# Minibinder variants against a MobA-like NTP transferase domain

The target was the MobA-like NTP transferase domain-containing protein from Cytophagia.

Target sequence: MNVSIIILAAGASSRMGAPKQLLLIDGKTLIKRICETAMDTTCYPIVTVLGANRNLIRQETERMPITIIDNPQWEKGMSSSIKMGLAGAYMTEKEIEAAIFLTVDMPYVNAELINKMIEKAKSDDNIEVVACKYDNQIGIPVLFKRSLFTDLLELTGDEGAKKVVMKNKDKTALIDFPEGKLDLDTIDEYRNFVSNYNSN

Starting binder: MTEEERKELQNAFIDFAASQMVYLVTAGEEMTEDDAMDRLEELIALLKSASPEEQKGVIKKLRELVKDKPDFLGLPDYVEEELKK

Predicted structure:
Amino acid sequence: MNVSIIILAAGASSRMGAPKQLLLIDGKTLIKRICETAMDTTCYPIVTVLGANRNLIRQETERMPITIIDNPQWEKGMSSSIKMGLAGAYMTEKEIEAAIFLTVDMPYVNAELINKMIEKAKSDDNIEVVACKYDNQIGIPVLFKRSLFTDLLELTGDEGAKKVVMKNKDKTALIDFPEGKLDLDTIDEYRNFVSNYNSN
Amino acid sequence: MTEEERKELQNAFIDFAASQMVYLVTAGEEMTEDDAMDRLEELIALLKSASPEEQKGVIKKLRELVKDKPDFLGLPDYVEEELKK
Repeated sequence: MNVSIIILAAGASSRMGAPKQLLLIDGKTLIKRICETAMDTTCYPIVTVLGANRNLIRQETERMPITIIDNPQWEKGMSSSIKMGLAGAYMTEKEIEAAIFLTVDMPYVNAELINKMIEKAKSDDNIEVVACKYDNQIGIPVLFKRSLFTDLLELTGDEGAKKVVMKNKDKTALIDFPEGKLDLDTIDEYRNFVSNYNSN
Repeated sequence: MTEEERKELQNAFIDFAASQMVYLVTAGEEMTEDDAMDRLEELIALLKSASPEEQKGVIKKLRELVKDKPDFLGLPDYVEEELKK
């Protein structure tokens, strides 16, 4: 199965007070970590959508074999970044059969999880979505098969991938990912994570 | 995939390619002129493997996007000439 990875990294991190994409875990920026995770898979193309602070963040991805998409209209909402990423992936490889959406702020996402999502999508032709479940939430990482790409292109404003998941619940497989409840949205969450990460 | 769904994806590709090319030539101090040109040439190379319909669509969209940008009115003709090489 030809699967693309689309890393959504266009947001301003307003609740963080600094670009979260550049925060460090074990000496490596969040953007570099997630790009390297994607590179540990067989997925192609690997697309990263930048927006806010893009000139500063782009420097971290220099020399990496990934496709960088600049979204200067990132303020129009998450839908613009999803559509730009999908179009960029399609331009690079028109034979893509599925796309996986990732973000930078979920530090426990790894290649093993991504590969499990792909195997789940391959196990049943009736599965059109593979989403992750954590606590009372369903969300990213999320895989959409090609049949749903036009649904993604119809998103507007602040709508995200979850809207397409909820519209297609009867064709959605879930993977338990309890570590996904941890996302780094505030500086306190980041500092708590780093403190616990070093203790372990 | 329906013909309507295929056209929708094709239109997204056209809009993406044209928008990125305009961004690269208008990036100003965000990147050097050499870097912007290198990336523009990479996009043109990818566009060479697109269908003639998609190539024409990108050129038409470029003309639409630059008509109020006097310094970049030549971009669509430049890309069209590069596609012929």

All structures and outcomes here were computed, by predicting each complex and assessing its interface, and none was measured.

## The first helix and its hydrophobic partners

Round 1 changed binder Leu9 to Tyr, and the variant was predicted to lose much of its affinity relative to the starting design, which served as the baseline. Leu9, on the first helix, had rested against the target's Tyr90 and Phe149. With tyrosine there, the complex could not be modelled reliably. A longer, rigid ring with a polar tip may have fitted poorly where leucine sat.

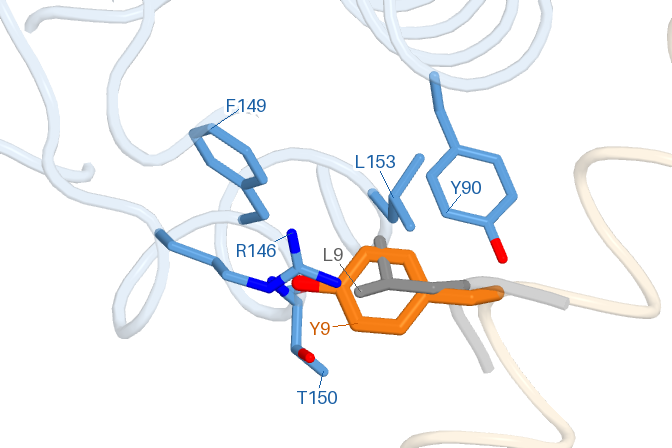
Binder Leu9 to Tyr near target Tyr90 and Phe149, with the old side chain in gray, the new one in orange and target residues in blue. The close-ups each come from a single predicted structure, whose polar contacts are dashed; a bond that most other predictions lack is treated as absent in the text.

In round 2, predicted affinity after binder Gln20 to Tyr was reduced. Further along the same helix, Gln20 had hydrogen bonded to the backbone of target Asp70 and touched Met84. Tyrosine still hydrogen bonded to Asp70 and lay against it, but left Met84. The slimmer amide probably suited this spot better, so having a hydrogen bond was not enough. The baseline kept glutamine.

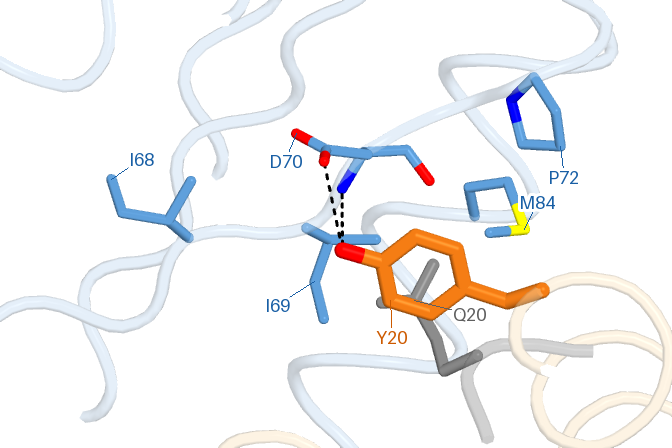
Binder Gln20 to Tyr beside target Ile69, Asp70 and Met84.

Given binder Phe16 to Pro, Glu30 to Asp and Arg39 to Lys, the round 3 variant was expected to fall far short of the baseline in binding. Phe16 had covered a hydrophobic patch made of target Ile69, Met84, Ala87, Gly88 and Met91. Glu30, in a binder loop, had formed a salt bridge with target Arg54, and Arg39, on the second helix, another with target Asp70.

No dependable pose emerged, and the mutations were dropped. Proline was the natural suspect, since it removes the ring and disrupts helical hydrogen bonding, but the shorter charged side chains could also have contributed.

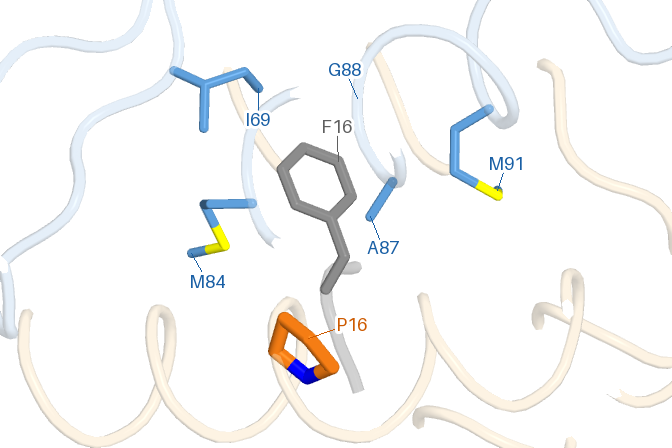
Binder Phe16 to Pro among target Ile69, Met84, Ala87, Gly88 and Met91.

## The edge near target Thr150 and the central patch

Round 4, binder Glu8 to Ser, came out as a large predicted improvement. Early in the first helix, Glu8 had touched target Thr150 while sitting close to the negatively charged target Glu154. Serine kept the Thr150 contact without the charge, so relief of repulsion was the likeliest explanation. This variant became the baseline.

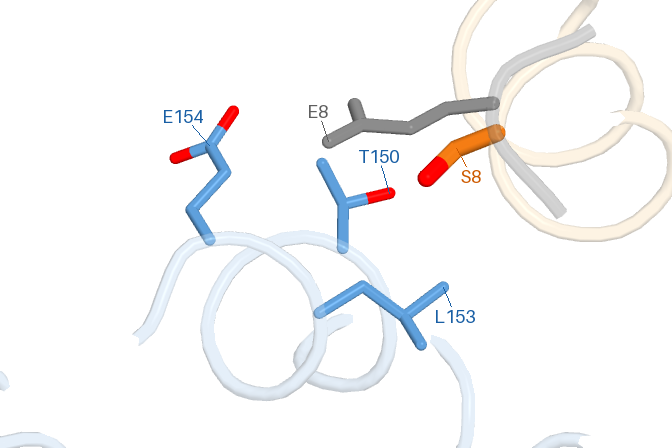
Binder Glu8 to Ser near target Thr150, Leu153 and Glu154.

Round 5 combined binder Glu4 to Gln, Ala12 to Val and Phe16 to Val, and the prediction flagged it as probably looser than the baseline. Position 4 had little contact before or after, and Val12 met target Leu153 as alanine had. Val16 still reached the target's Met84 and Ala87, but no longer Ile69, Gly88 or Met91.

That shrunken footprint plausibly outweighed new hydrogen bonds elsewhere, including one from binder Glu54 to target Tyr90, although no mutation was tested alone. None was carried forward.

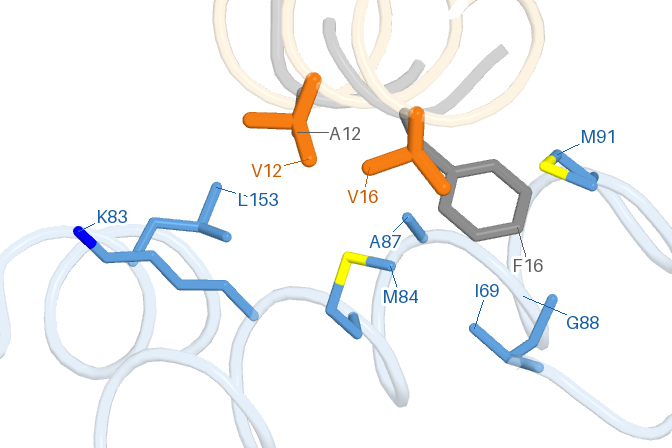
Binder Phe16 to Val and Ala12 to Val, with target Met84, Ala87, Met91 and Leu153.

## The second helix

In round 6, the likely effect of binder Ala17 to Thr, Arg39 to Tyr and Leu47 to Lys was weaker modelled binding. Tyr39 gave up the salt bridge to target Asp70, instead hydrogen bonding to target Arg54 and lying against the target's Arg54, Asp70 and Pro72. Binder position 17 eased away from target Met91 while position 47 gained contact with it.

The binder also shifted, separating its Phe13 from target Met91 and its Phe16 from target Ile69. The cost could not be assigned to one mutation, and the baseline stood.

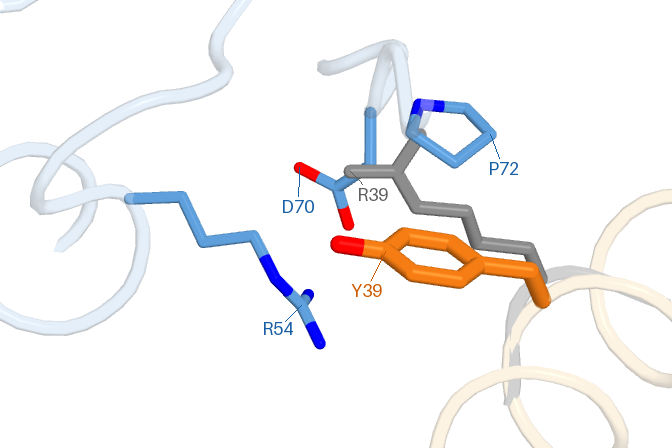
Binder Arg39 to Tyr near target Arg54, Asp70 and Pro72, with the old binder superimposed on the new pose.

The round 7 variant, binder Leu43 to Ala, was predicted to lose a great deal of affinity. Leu43 had reached from the second helix to target Met91, whereas alanine made no lasting contact with the target. As a lone mutation, this suggested that hydrophobic bulk here mattered, perhaps to enclose the methionine or to brace the binder's own helices. Leucine stayed.

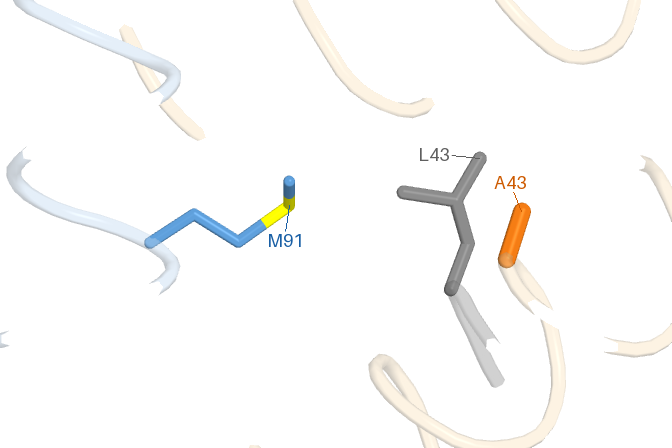
Binder Leu43 to Ala beside target Met91.

## Along the first helix toward target Asp70 and Pro72

Computed affinity after round 8, with binder Leu9 to Arg, Tyr23 to Lys and Glu29 to Asp, was sharply reduced. Tyr23 had hydrogen bonded to target Arg54 and rested on the target's Asp70 and Pro72, while loop residue Glu29 had only grazed target Asn55. The variant could not be placed with confidence and was set aside. Putting a charge into Leu9's aromatic surroundings and removing the Tyr23 ring were both plausible causes.

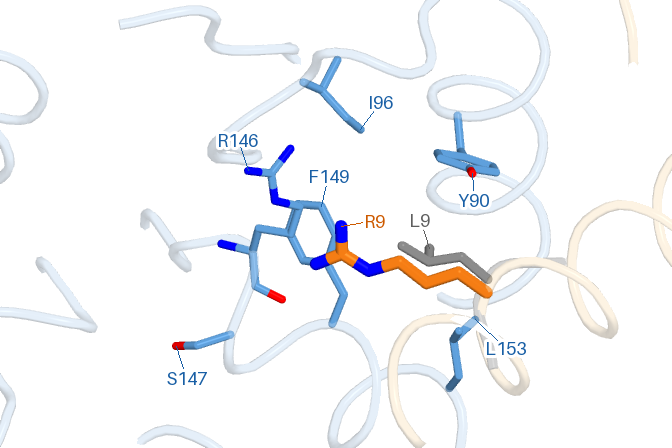
Binder Leu9 to Arg near target Tyr90, Arg146 and Phe149, with the variant superimposed on the earlier pose.

With binder Ser8 to Val, Phe16 to Tyr and Glu30 to Thr, round 9 was expected to bind far less well than the baseline. Val8 lost its hold on target Thr150, and Thr30 lacked the salt bridge to target Arg54. Tyr16 hydrogen bonded to the backbone of target Asp70 but left the target's Ala87, Gly88 and Met91, while binder Gln20 lost its own bond to that backbone.

The added hydroxyl may have drawn the ring off its patch and competed with Gln20, though the other mutations clouded that reading. The baseline was retained.

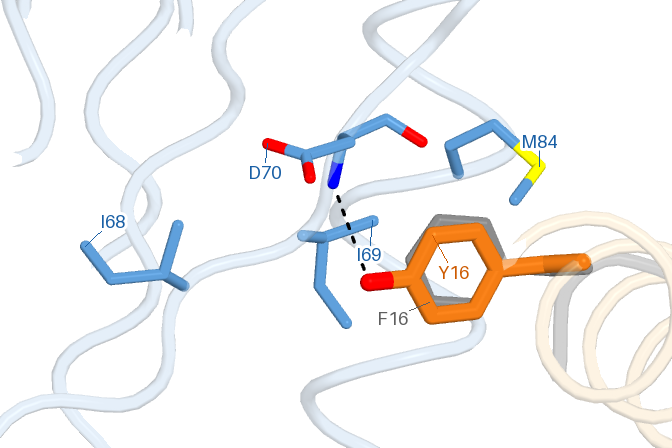
Binder Phe16 to Tyr near target Ile69, Asp70 and Met84, with the old binder overlaid on the new pose.

Round 10, binder Tyr23 to Arg with Ala50 to Asp, amounted to a major predicted setback. Ala50, in a loop, had only brushed target Lys94, and the variant gave no trustworthy pose in which to look for a new salt bridge. As in round 8, a flexible positive side chain replaced Tyr23 near target Arg54, so repulsion and lost ring packing were reasonable guesses. Neither mutation was kept.

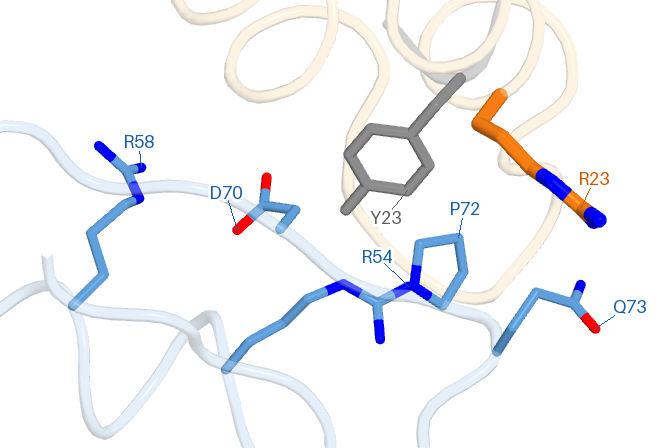
Binder Tyr23 to Arg among target Arg54, Arg58, Asp70 and Pro72.

## Around target Met91

Round 11 paired binder Asp15 to Asn with Phe16 to Leu, and was flagged in the prediction as probably tighter than the baseline. Leu16 preserved the ring's contacts except for target Gly88, covering more of the patch than valine had. Binder Tyr23 also gained packing against target Arg54, and binder Arg39 a hydrogen bond to the backbone of target Ile68.

Position 15 had no persistent contact in either form, though losing its charge could have acted at a distance. The contacts did not settle which mutation helped, and both entered the baseline.

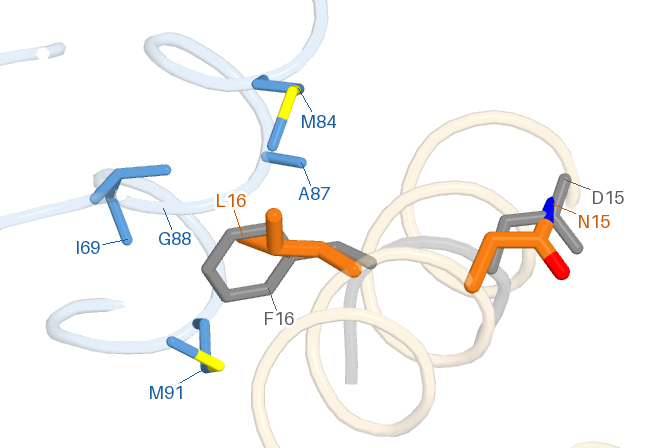
Binder Phe16 to Leu and Asp15 to Asn, with target Ile69, Met84, Ala87 and Met91.

The likely effect of binder Ala50 to Ile in round 12 was much weaker predicted binding. The loop residue merely traded a glancing contact with target Lys94 for one with target Met91. Meanwhile, binder Leu16 lost Met91 and binder Phe13 lost Lys94. The bulky, branched side chain apparently disturbed nearby packing while adding little of its own, and alanine remained.

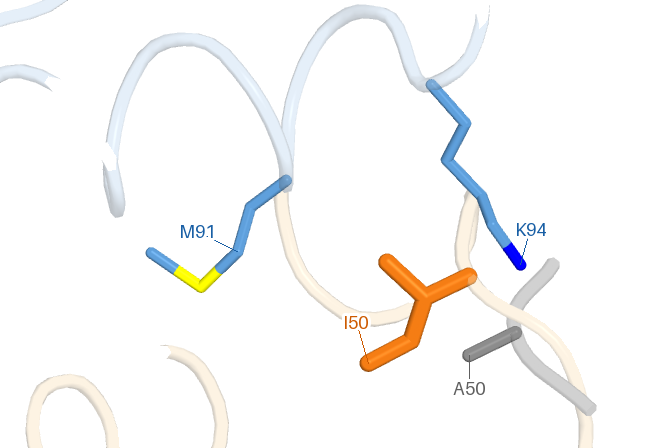
Binder Ala50 to Ile near target Met91 and Lys94.

## The charged rim and the adjoining patch

The round 13 variant, carrying binder Gln20 to Phe, Glu30 to Asp and Arg39 to Glu, was predicted to lose substantial affinity. Phe20 could not make glutamine's hydrogen bond to the target backbone, and the shorter Asp30 scarcely reached target Arg54. Glu39 gained a salt bridge with target Arg58 but now faced a like charge in target Asp70.

The pose moved, and binder Leu16 came away from the target's Ile69 and Met91. This hinted that the polar contacts together helped position the hydrophobic ones. The baseline was unchanged.

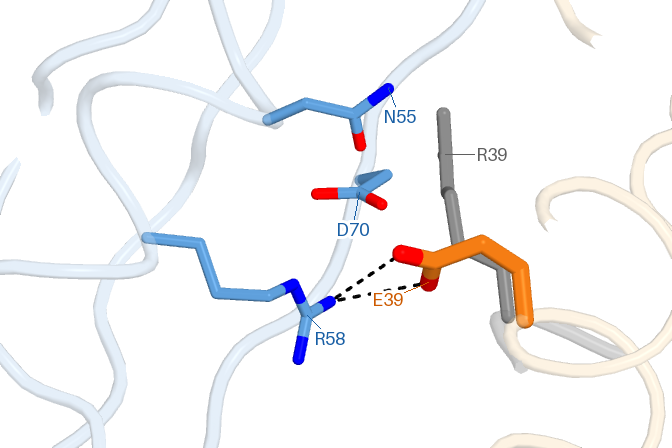
Binder Arg39 to Glu near target Asn55, Arg58 and Asp70, with the old binder aligned to the new pose.

In round 14, modelled affinity after binder Leu16 to Phe, Leu46 to His and Ser49 to Lys was improved. Phe16 recovered target Gly88. On the second helix, His46 lay against target Met91 as leucine had, and position 49 still had no stable target contact. Elsewhere, binder Glu54 gained a hydrogen bond to target Tyr90, while several packing contacts came and went.

All three mutations joined the baseline. Since swaps between phenylalanine and leucine had accompanied gains in both directions, the ring alone could not be credited.

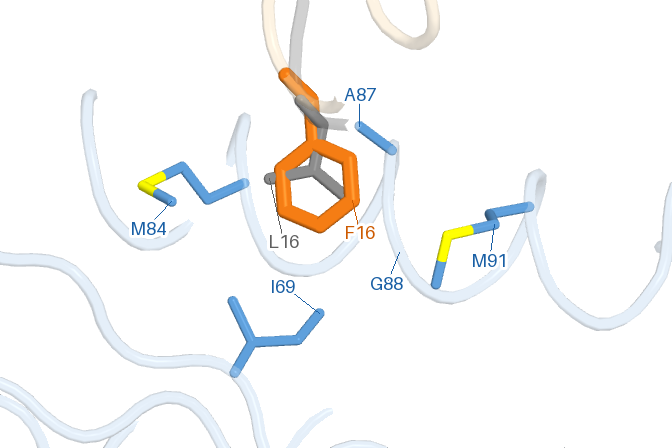
Binder Leu16 to Phe against target Ile69, Met84, Ala87, Gly88 and Met91.

Given binder Gln20 to Gly and Glu30 to Arg, round 15 was expected to fall far below the baseline in binding. Glycine, a poor helix former, removed the hydrogen bond to target Asp70. Arg30 lost both the salt bridge to target Arg54, which it may have repelled, and a backbone hydrogen bond to target Asn55. The binder slid, taking its Phe13 off target Tyr90 and its Phe16 off target Ile69. Either mutation could have driven this, and both were discarded.

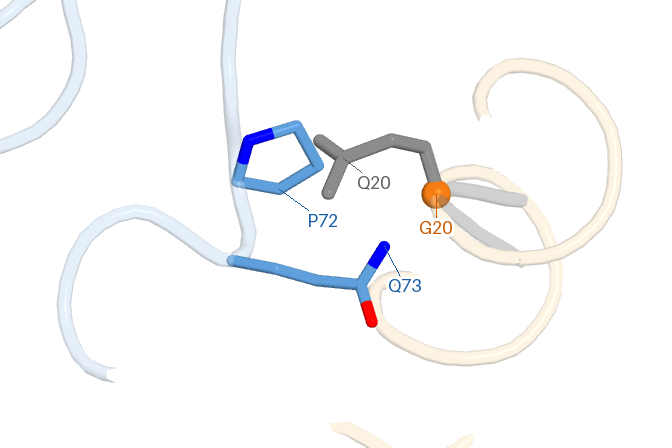
Binder Gln20 to Gly near target Pro72 and Gln73, with the old binder overlaid on the new pose.

## The whole interface

The best design came from round 14 and was predicted to bind far better than the start. It carried Glu8 to Ser, Asp15 to Asn, Leu46 to His and Ser49 to Lys.

Final binder: MTEEERKSLQNAFINFAASQMVYLVTAGEEMTEDDAMDRLEELIAHLKKASPEEQKGVIKKLRELVKDKPDFLGLPDYVEEELKK

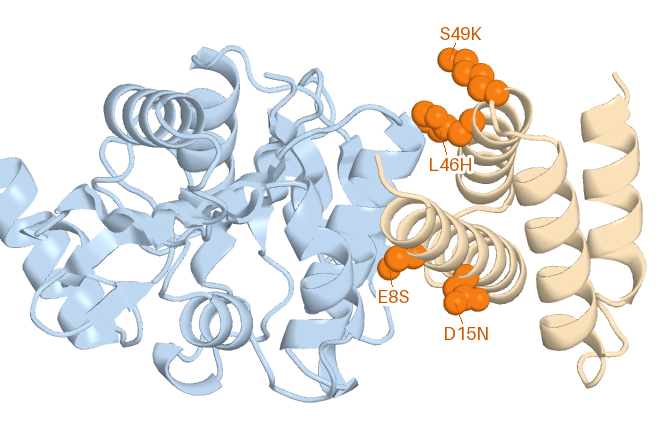
The final complex, with the target in pale blue, the binder in pale orange and side chains that differ from the start as orange spheres.

The predictions favored a closely fitted hydrophobic center. On the binder, that meant Leu9 against target Tyr90 and Phe149, Phe13 and Leu43 against target Met91, and phenylalanine or leucine at position 16 spanning the target's Ile69, Met84, Ala87 and Met91. Around it, they favored a small neutral serine at position 8 near target Glu154, the Gln20 amide at the backbone of target Asp70, the Tyr23 ring on target Pro72, and salt bridges from Glu30 to target Arg54 and from Arg39 to target Asp70.

The clearest things to avoid on the binder, each isolated by a single mutation, were glutamate at 8, tyrosine at 9 or 20, alanine at 43 and isoleucine at 50. With less certainty, the combined mutations argued against proline, valine or tyrosine at 16, positive charge at 9 or 23, and shortening or reversing the charged side chains at 30 and 39.